A phenylalanine, set in a loop within reach of both antibody chains, is our landmark on this bacterial adhesin.

Here is the target: MNLRNGSAAEGAGFNHVLDRHFNPSKNASQFTVTPNELKTILQSKEVVKTPVTRALQAEIKLPDGTTQIQARYVREVTLNSNIGIDKFSGSPTNVMTVLTDKYGNLVTTTPGVIK

And here is our starting binder, an antibody Fv: VH: EVQLVESGGGLVQPGGSLRLSCAASGFTFSNFRMNWVRQAPGKGLEWVGEIPSSYLNYTTHYAESVKGRFTISRDDSKNSLYLQMNSLKTEDTAVYYCARTEGKVFVNGQRRALDFPWGQGTTVTVSS VL: DIVMTQTPLSLSVTPGQPASISCKSSQSLLEPEGLIALNWVLQKPGQSPQRLIYEASNRDSGVPDRFSGSGSGTDFTLKISRVEAEDVGVYYCMQDDEGLTFGQGTKLEIK

Every structure and every shift in binding here comes from computation, not measurement. Binder residues carry H: or L: for the heavy or light chain, numbered sequentially along each. Target residues have no prefix.

At the start, our landmark, Phe88, lies against H:Lys104, H:Arg111 and L:Leu35, while acidic light-chain residues face Arg20, His21 and Lys26. We compare each candidate with its parent, the best design so far.

We begin in CDR-H3 with H:glycine 103 to glutamate, versus the parent: predicted stronger, so we keep it. Either residue only grazes Phe88. Elsewhere, though, H:Phe32 now rests on Ser89, and H:Arg33 hydrogen-bonds to the Lys26 backbone. The benefit may be indirect, with a less flexible residue steadying the loop.

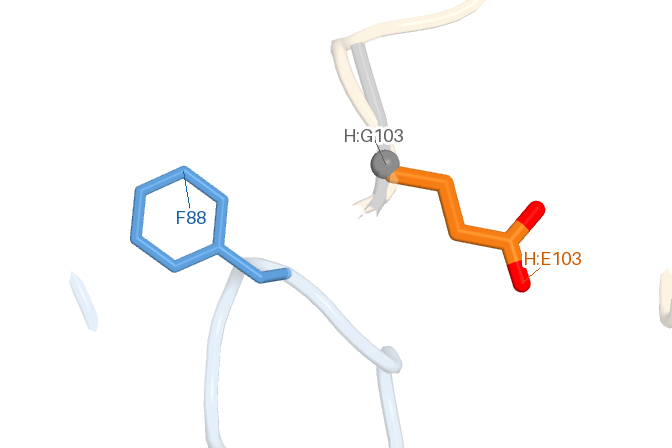
H:glycine 103 to glutamate beside Phe88, with the old residue gray, the new one orange and the target blue. These views use one predicted model apiece and draw its polar contacts as dashes; the text counts only contacts that most of the models share.

As long as L:glutamate 31 to glutamine is included, the binder is expected to underperform the parent. This CDR-L1 residue still touches Arg20, but the neutral amide gives up salt bridges to Arg20 and Lys87. Lost charge may contribute, although the heavy-chain contacts we just gained also disappear. The parent stays.

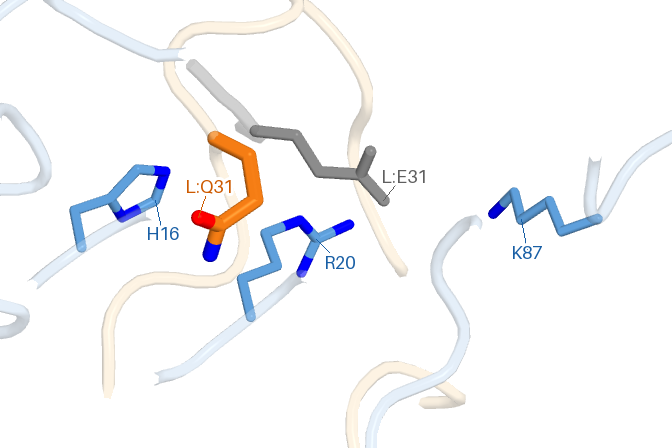
L:glutamate 31 to glutamine, with His16, Arg20 and Lys87.

The binder with L:proline 32 to arginine should bind far less avidly than the parent. Proline fits against His16 and Thr108, and a long, charged replacement plausibly spoils both that fit and the loop's shape. The candidate cannot be placed reliably, so that remains an inference.

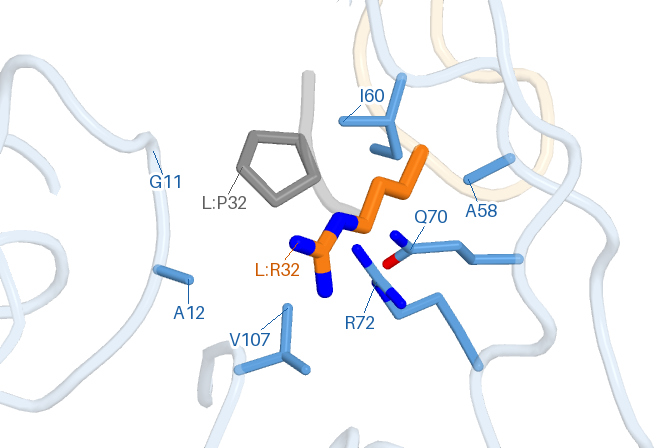
L:proline 32 to arginine on the parent's pose, near Gly11, Arg72 and Val107.

Next door, L:glutamate 33 to arginine probably impairs binding severely. The glutamate hydrogen-bonds to His21 and lies against Thr108 and Ile114. We have no trustworthy structure with arginine, but it reverses the charge and cannot accept a hydrogen bond as a carboxylate does.

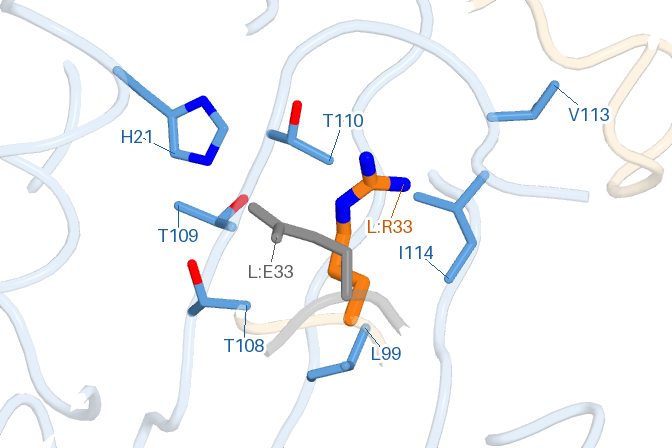
L:glutamate 33 to arginine on the parent's pose, among His21, Thr108 and Ile114.

Provided H:leucine 56 to isoleucine and L:glutamate 33 to glutamine are present, the binder's predicted hold loosens sharply. The first moves the branch point of a side chain resting on Gln30; the second neutralizes the partner of His21. With no dependable model, we cannot divide the blame.

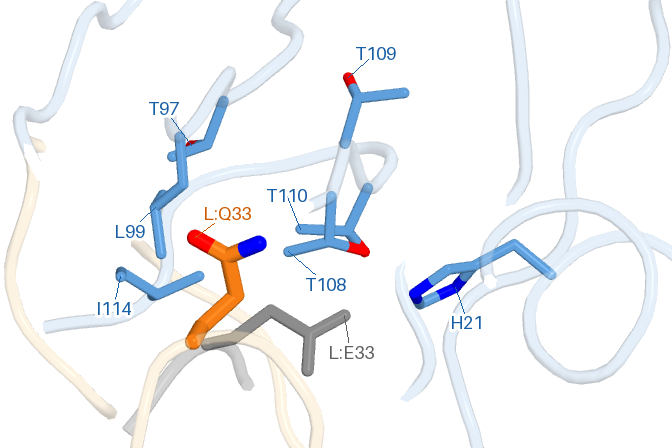
L:glutamate 33 to glutamine on the parent's pose, among His21, Thr108 and Ile114.

Following H:asparagine 31 to serine, the complex shows greatly impaired binding in the calculation. This CDR-H1 asparagine hydrogen-bonds to the Ser89 backbone and sits against Gly90. Serine is polar too, but may be too short to do the same, though its placement is uncertain.

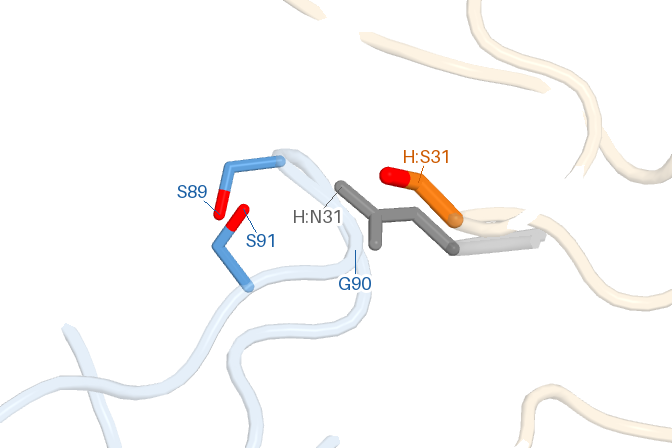
H:asparagine 31 to serine, with Ser89, Gly90 and Ser91.

Now H:lysine 104 to leucine with L:glutamate 31 to valine, versus the parent: predicted weaker. Leucine still touches Phe88 and valine still touches Arg20, but the backbone hydrogen bond to Phe88 and the glutamate's salt bridges are gone, and the binder shifts. Either change could be responsible, and we keep neither.

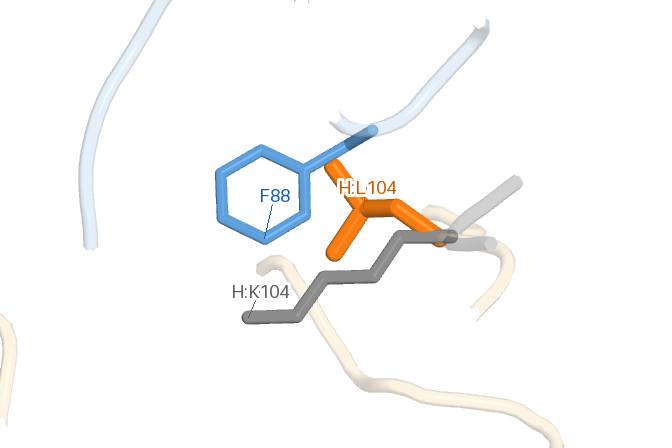
H:lysine 104 to leucine beside Phe88.

As long as H:lysine 104 to serine is included, the binder is expected to outbind the parent, and we carry it forward. Serine preserves both the packing and the backbone hydrogen bond with Phe88, so a long side chain seems unnecessary. Removing positive charge near Lys87 may help, but the contacts don't explain the gain: H:Arg111 actually loses its bonds to Asp86 and Val113.

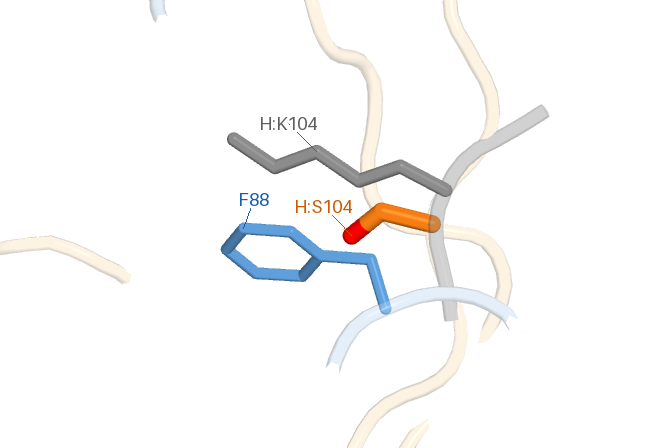
H:lysine 104 to serine beside Phe88.

The binder with H:phenylalanine 32 to tyrosine should bind much less avidly than the parent. With a hydroxyl added, the ring loses its seat on Ser89, H:Asn31 leaves Gly90, and H:Arg33 releases the backbone of Pro24 and Lys26. New contacts, including a salt bridge from H:Glu103 to Lys87, apparently cannot compensate.

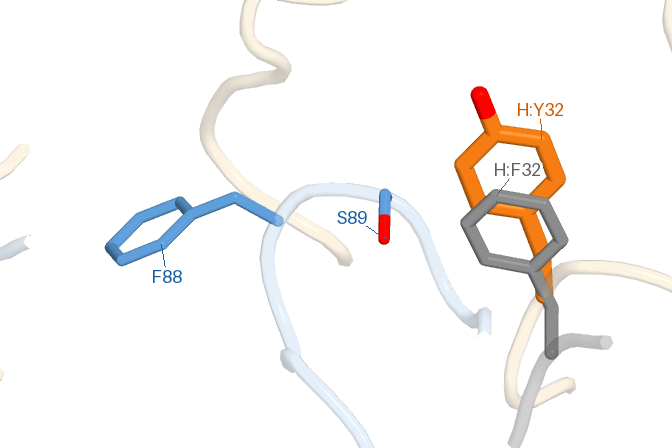
H:phenylalanine 32 to tyrosine, with Phe88 and Ser89.

Pairing H:glycine 109 to glutamate with L:asparagine 58 to glutamine probably impairs binding. The glycine only brushes Lys115, the glutamate finds no lasting partner, and the light-chain residue has none in either form. The contacts leave this result unexplained.

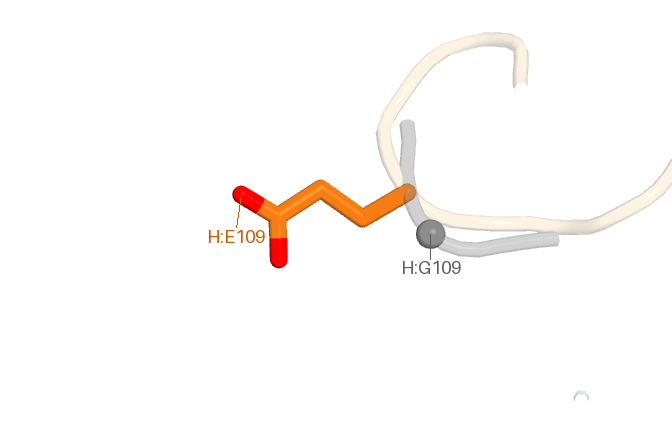
H:glycine 109 to glutamate, with no target residue near enough to draw.

Provided L:glutamate 33 to histidine is present, the binder's hold should loosen drastically. In the current parent, this glutamate forms a salt bridge with Arg20, hydrogen-bonds to His21 and touches Ile114. The candidate yields no reliable arrangement, but a largely neutral ring is presumably a poor substitute for that carboxylate.

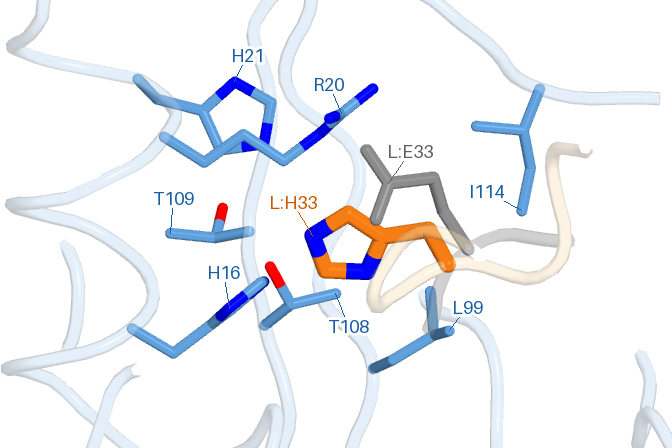
L:glutamate 33 to histidine on the parent's pose, near Arg20, His21 and Ile114.

Following H:threonine 101 to asparagine and L:glutamate 31 to aspartate, the complex shows improved predicted binding, and both join the parent. Asparagine, like threonine, merely skims Asn27. The shorter acid keeps the packing and salt bridge with Arg20, while nearby L:Glu33 gains a hydrogen bond to Thr108. Perhaps CDR-L1 sits better, but neither change can take the credit alone.

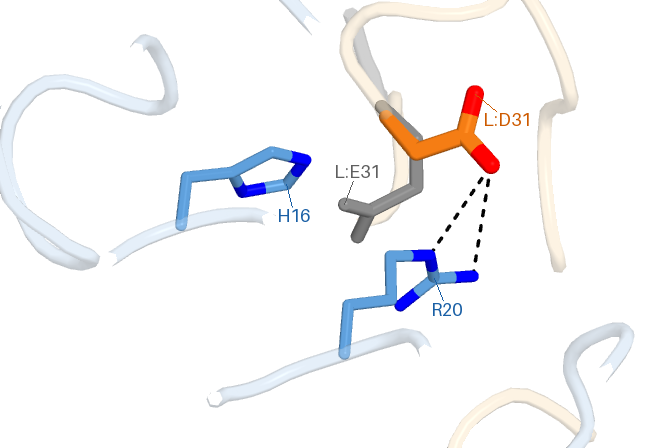
L:glutamate 31 to aspartate, with His16 and Arg20.

In CDR-L3, L:aspartate 96 to tyrosine, versus the parent: far weaker by prediction. Its backbone hydrogen bond to Asn27 survives, yet H:Arg33 loses its bond to Lys26, and H:Ser104 its bond to Phe88. The bulky ring may be disturbing the heavy-chain loops.

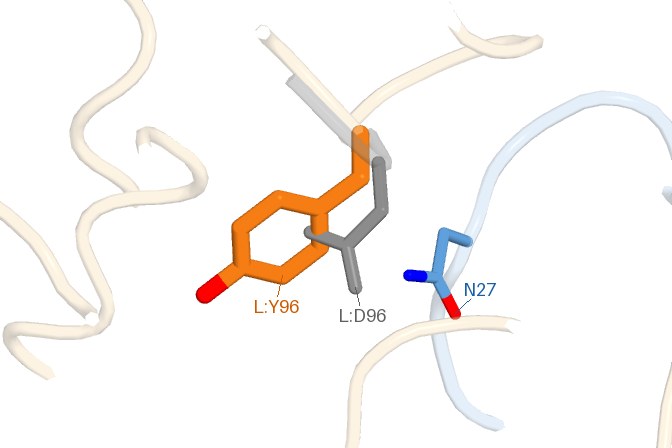
L:aspartate 96 to tyrosine beside Asn27.

As long as H:glutamine 110 to aspartate is included, we expect the binder to fall far short of the parent. Glutamine makes only glancing contact with Lys115, and the candidate has no credible bound model. So little contact cannot explain so large a loss; an effect on CDR-H3's shape is one possibility.

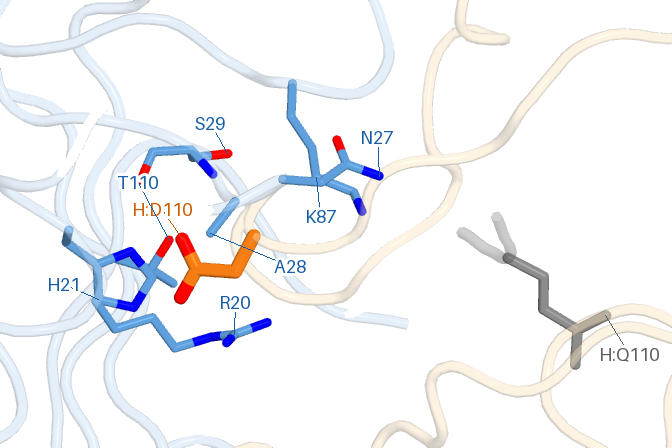
H:glutamine 110 to aspartate on the parent's pose, with Arg20, Asn27 and Lys87.

The binder with H:phenylalanine 106 to isoleucine and L:aspartate 31 to serine should bind about as avidly as the parent, which we retain. Isoleucine keeps the contact with Val113 but loses Lys115, and serine scarcely reaches Arg20. So the aspartate's salt bridge seems dispensable here, unless one change is offsetting the other.

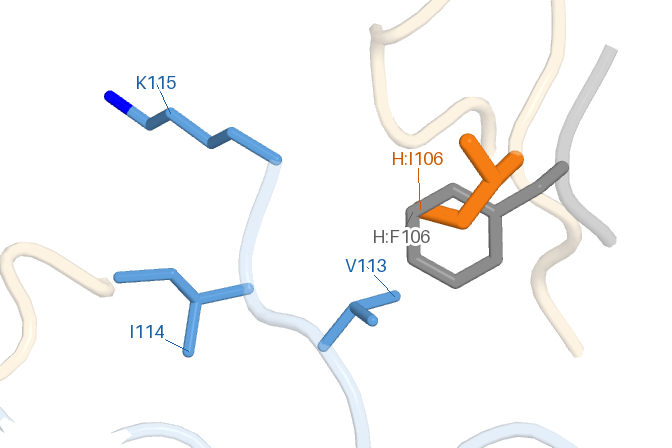
H:phenylalanine 106 to isoleucine, with Val113, Ile114 and Lys115.

Changing H:arginine 111 to leucine probably impairs binding. Both residues lie against Phe88, but Lys115 trades H:Phe106 for L:Leu35 and a salt bridge with L:Glu55. Arginine's flat, charged tip may suit an aromatic neighbor better, or the rearrangement itself may be costly. Arginine stays.

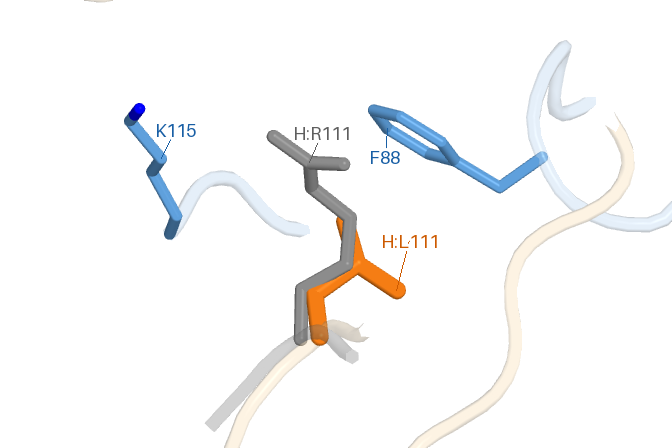
H:arginine 111 to leucine, with Phe88 and Lys115.

Provided H:proline 52 to valine is present, the binder's hold is predicted to tighten, and we keep the change. This CDR-H2 proline has no persistent target contact, and valine just brushes Pro24, while L:Asp97 loses its salt bridge to Lys26. That hardly explains a gain; perhaps the loop settles better without proline's constraint.

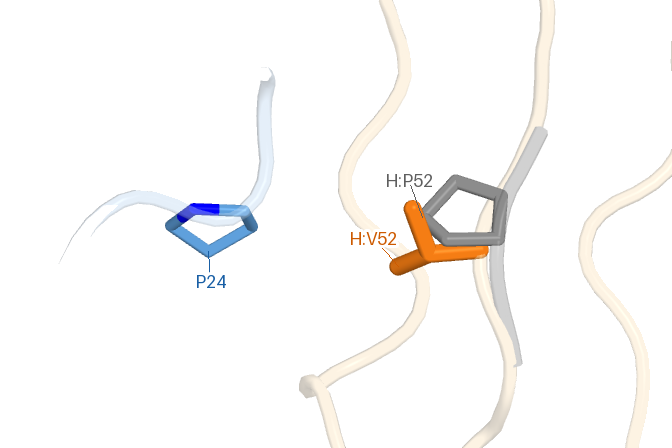
H:proline 52 to valine beside Pro24.

That candidate is our best overall, predicted to bind far better than the start. It carries H:Val52, H:Asn101, H:Glu103, H:Ser104 and L:Asp31.

Here is its sequence: VH: EVQLVESGGGLVQPGGSLRLSCAASGFTFSNFRMNWVRQAPGKGLEWVGEIVSSYLNYTTHYAESVKGRFTISRDDSKNSLYLQMNSLKTEDTAVYYCARNEESVFVNGQRRALDFPWGQGTTVTVSS VL: DIVMTQTPLSLSVTPGQPASISCKSSQSLLDPEGLIALNWVLQKPGQSPQRLIYEASNRDSGVPDRFSGSGSGTDFTLKISRVEAEDVGVYYCMQDDEGLTFGQGTKLEIK

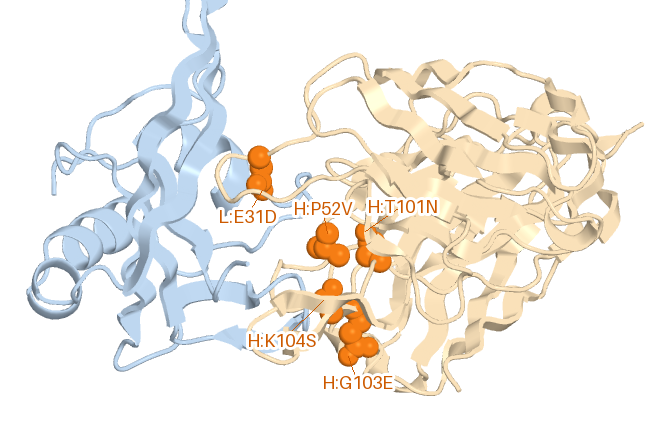
The whole final complex, with the target pale blue, the binder pale orange and side chains that differ from the start as orange spheres.

So what does this target want? Around Arg20, His21 and Lys26, the predictions favor an acidic light chain. The clearest case is L:Glu33 at His21 and Thr108, with compact L:Pro32 beside it. L:Asp31 pairs with Arg20, though that position looks more negotiable. L:Asp97 and L:Glu98 supply further salt bridges, but were never varied.

Around Phe88, they favor small H:Ser104 with its backbone hydrogen bond, H:Arg111 against the ring, and H:Asn31 and H:Phe32 along Ser89. At the margins, they prefer H:Glu103 to glycine and H:Val52 to proline, although both hardly touch the target.

They disfavor arginine in place of L:Pro32 or L:Glu33, histidine for L:Glu33, serine for H:Asn31, tyrosine for H:Phe32 or L:Asp96, and aspartate for H:Gln110. And watch the hydrogen bonds to the target's backbone at Lys26 and Phe88: every candidate seen to lose one is predicted to bind less well.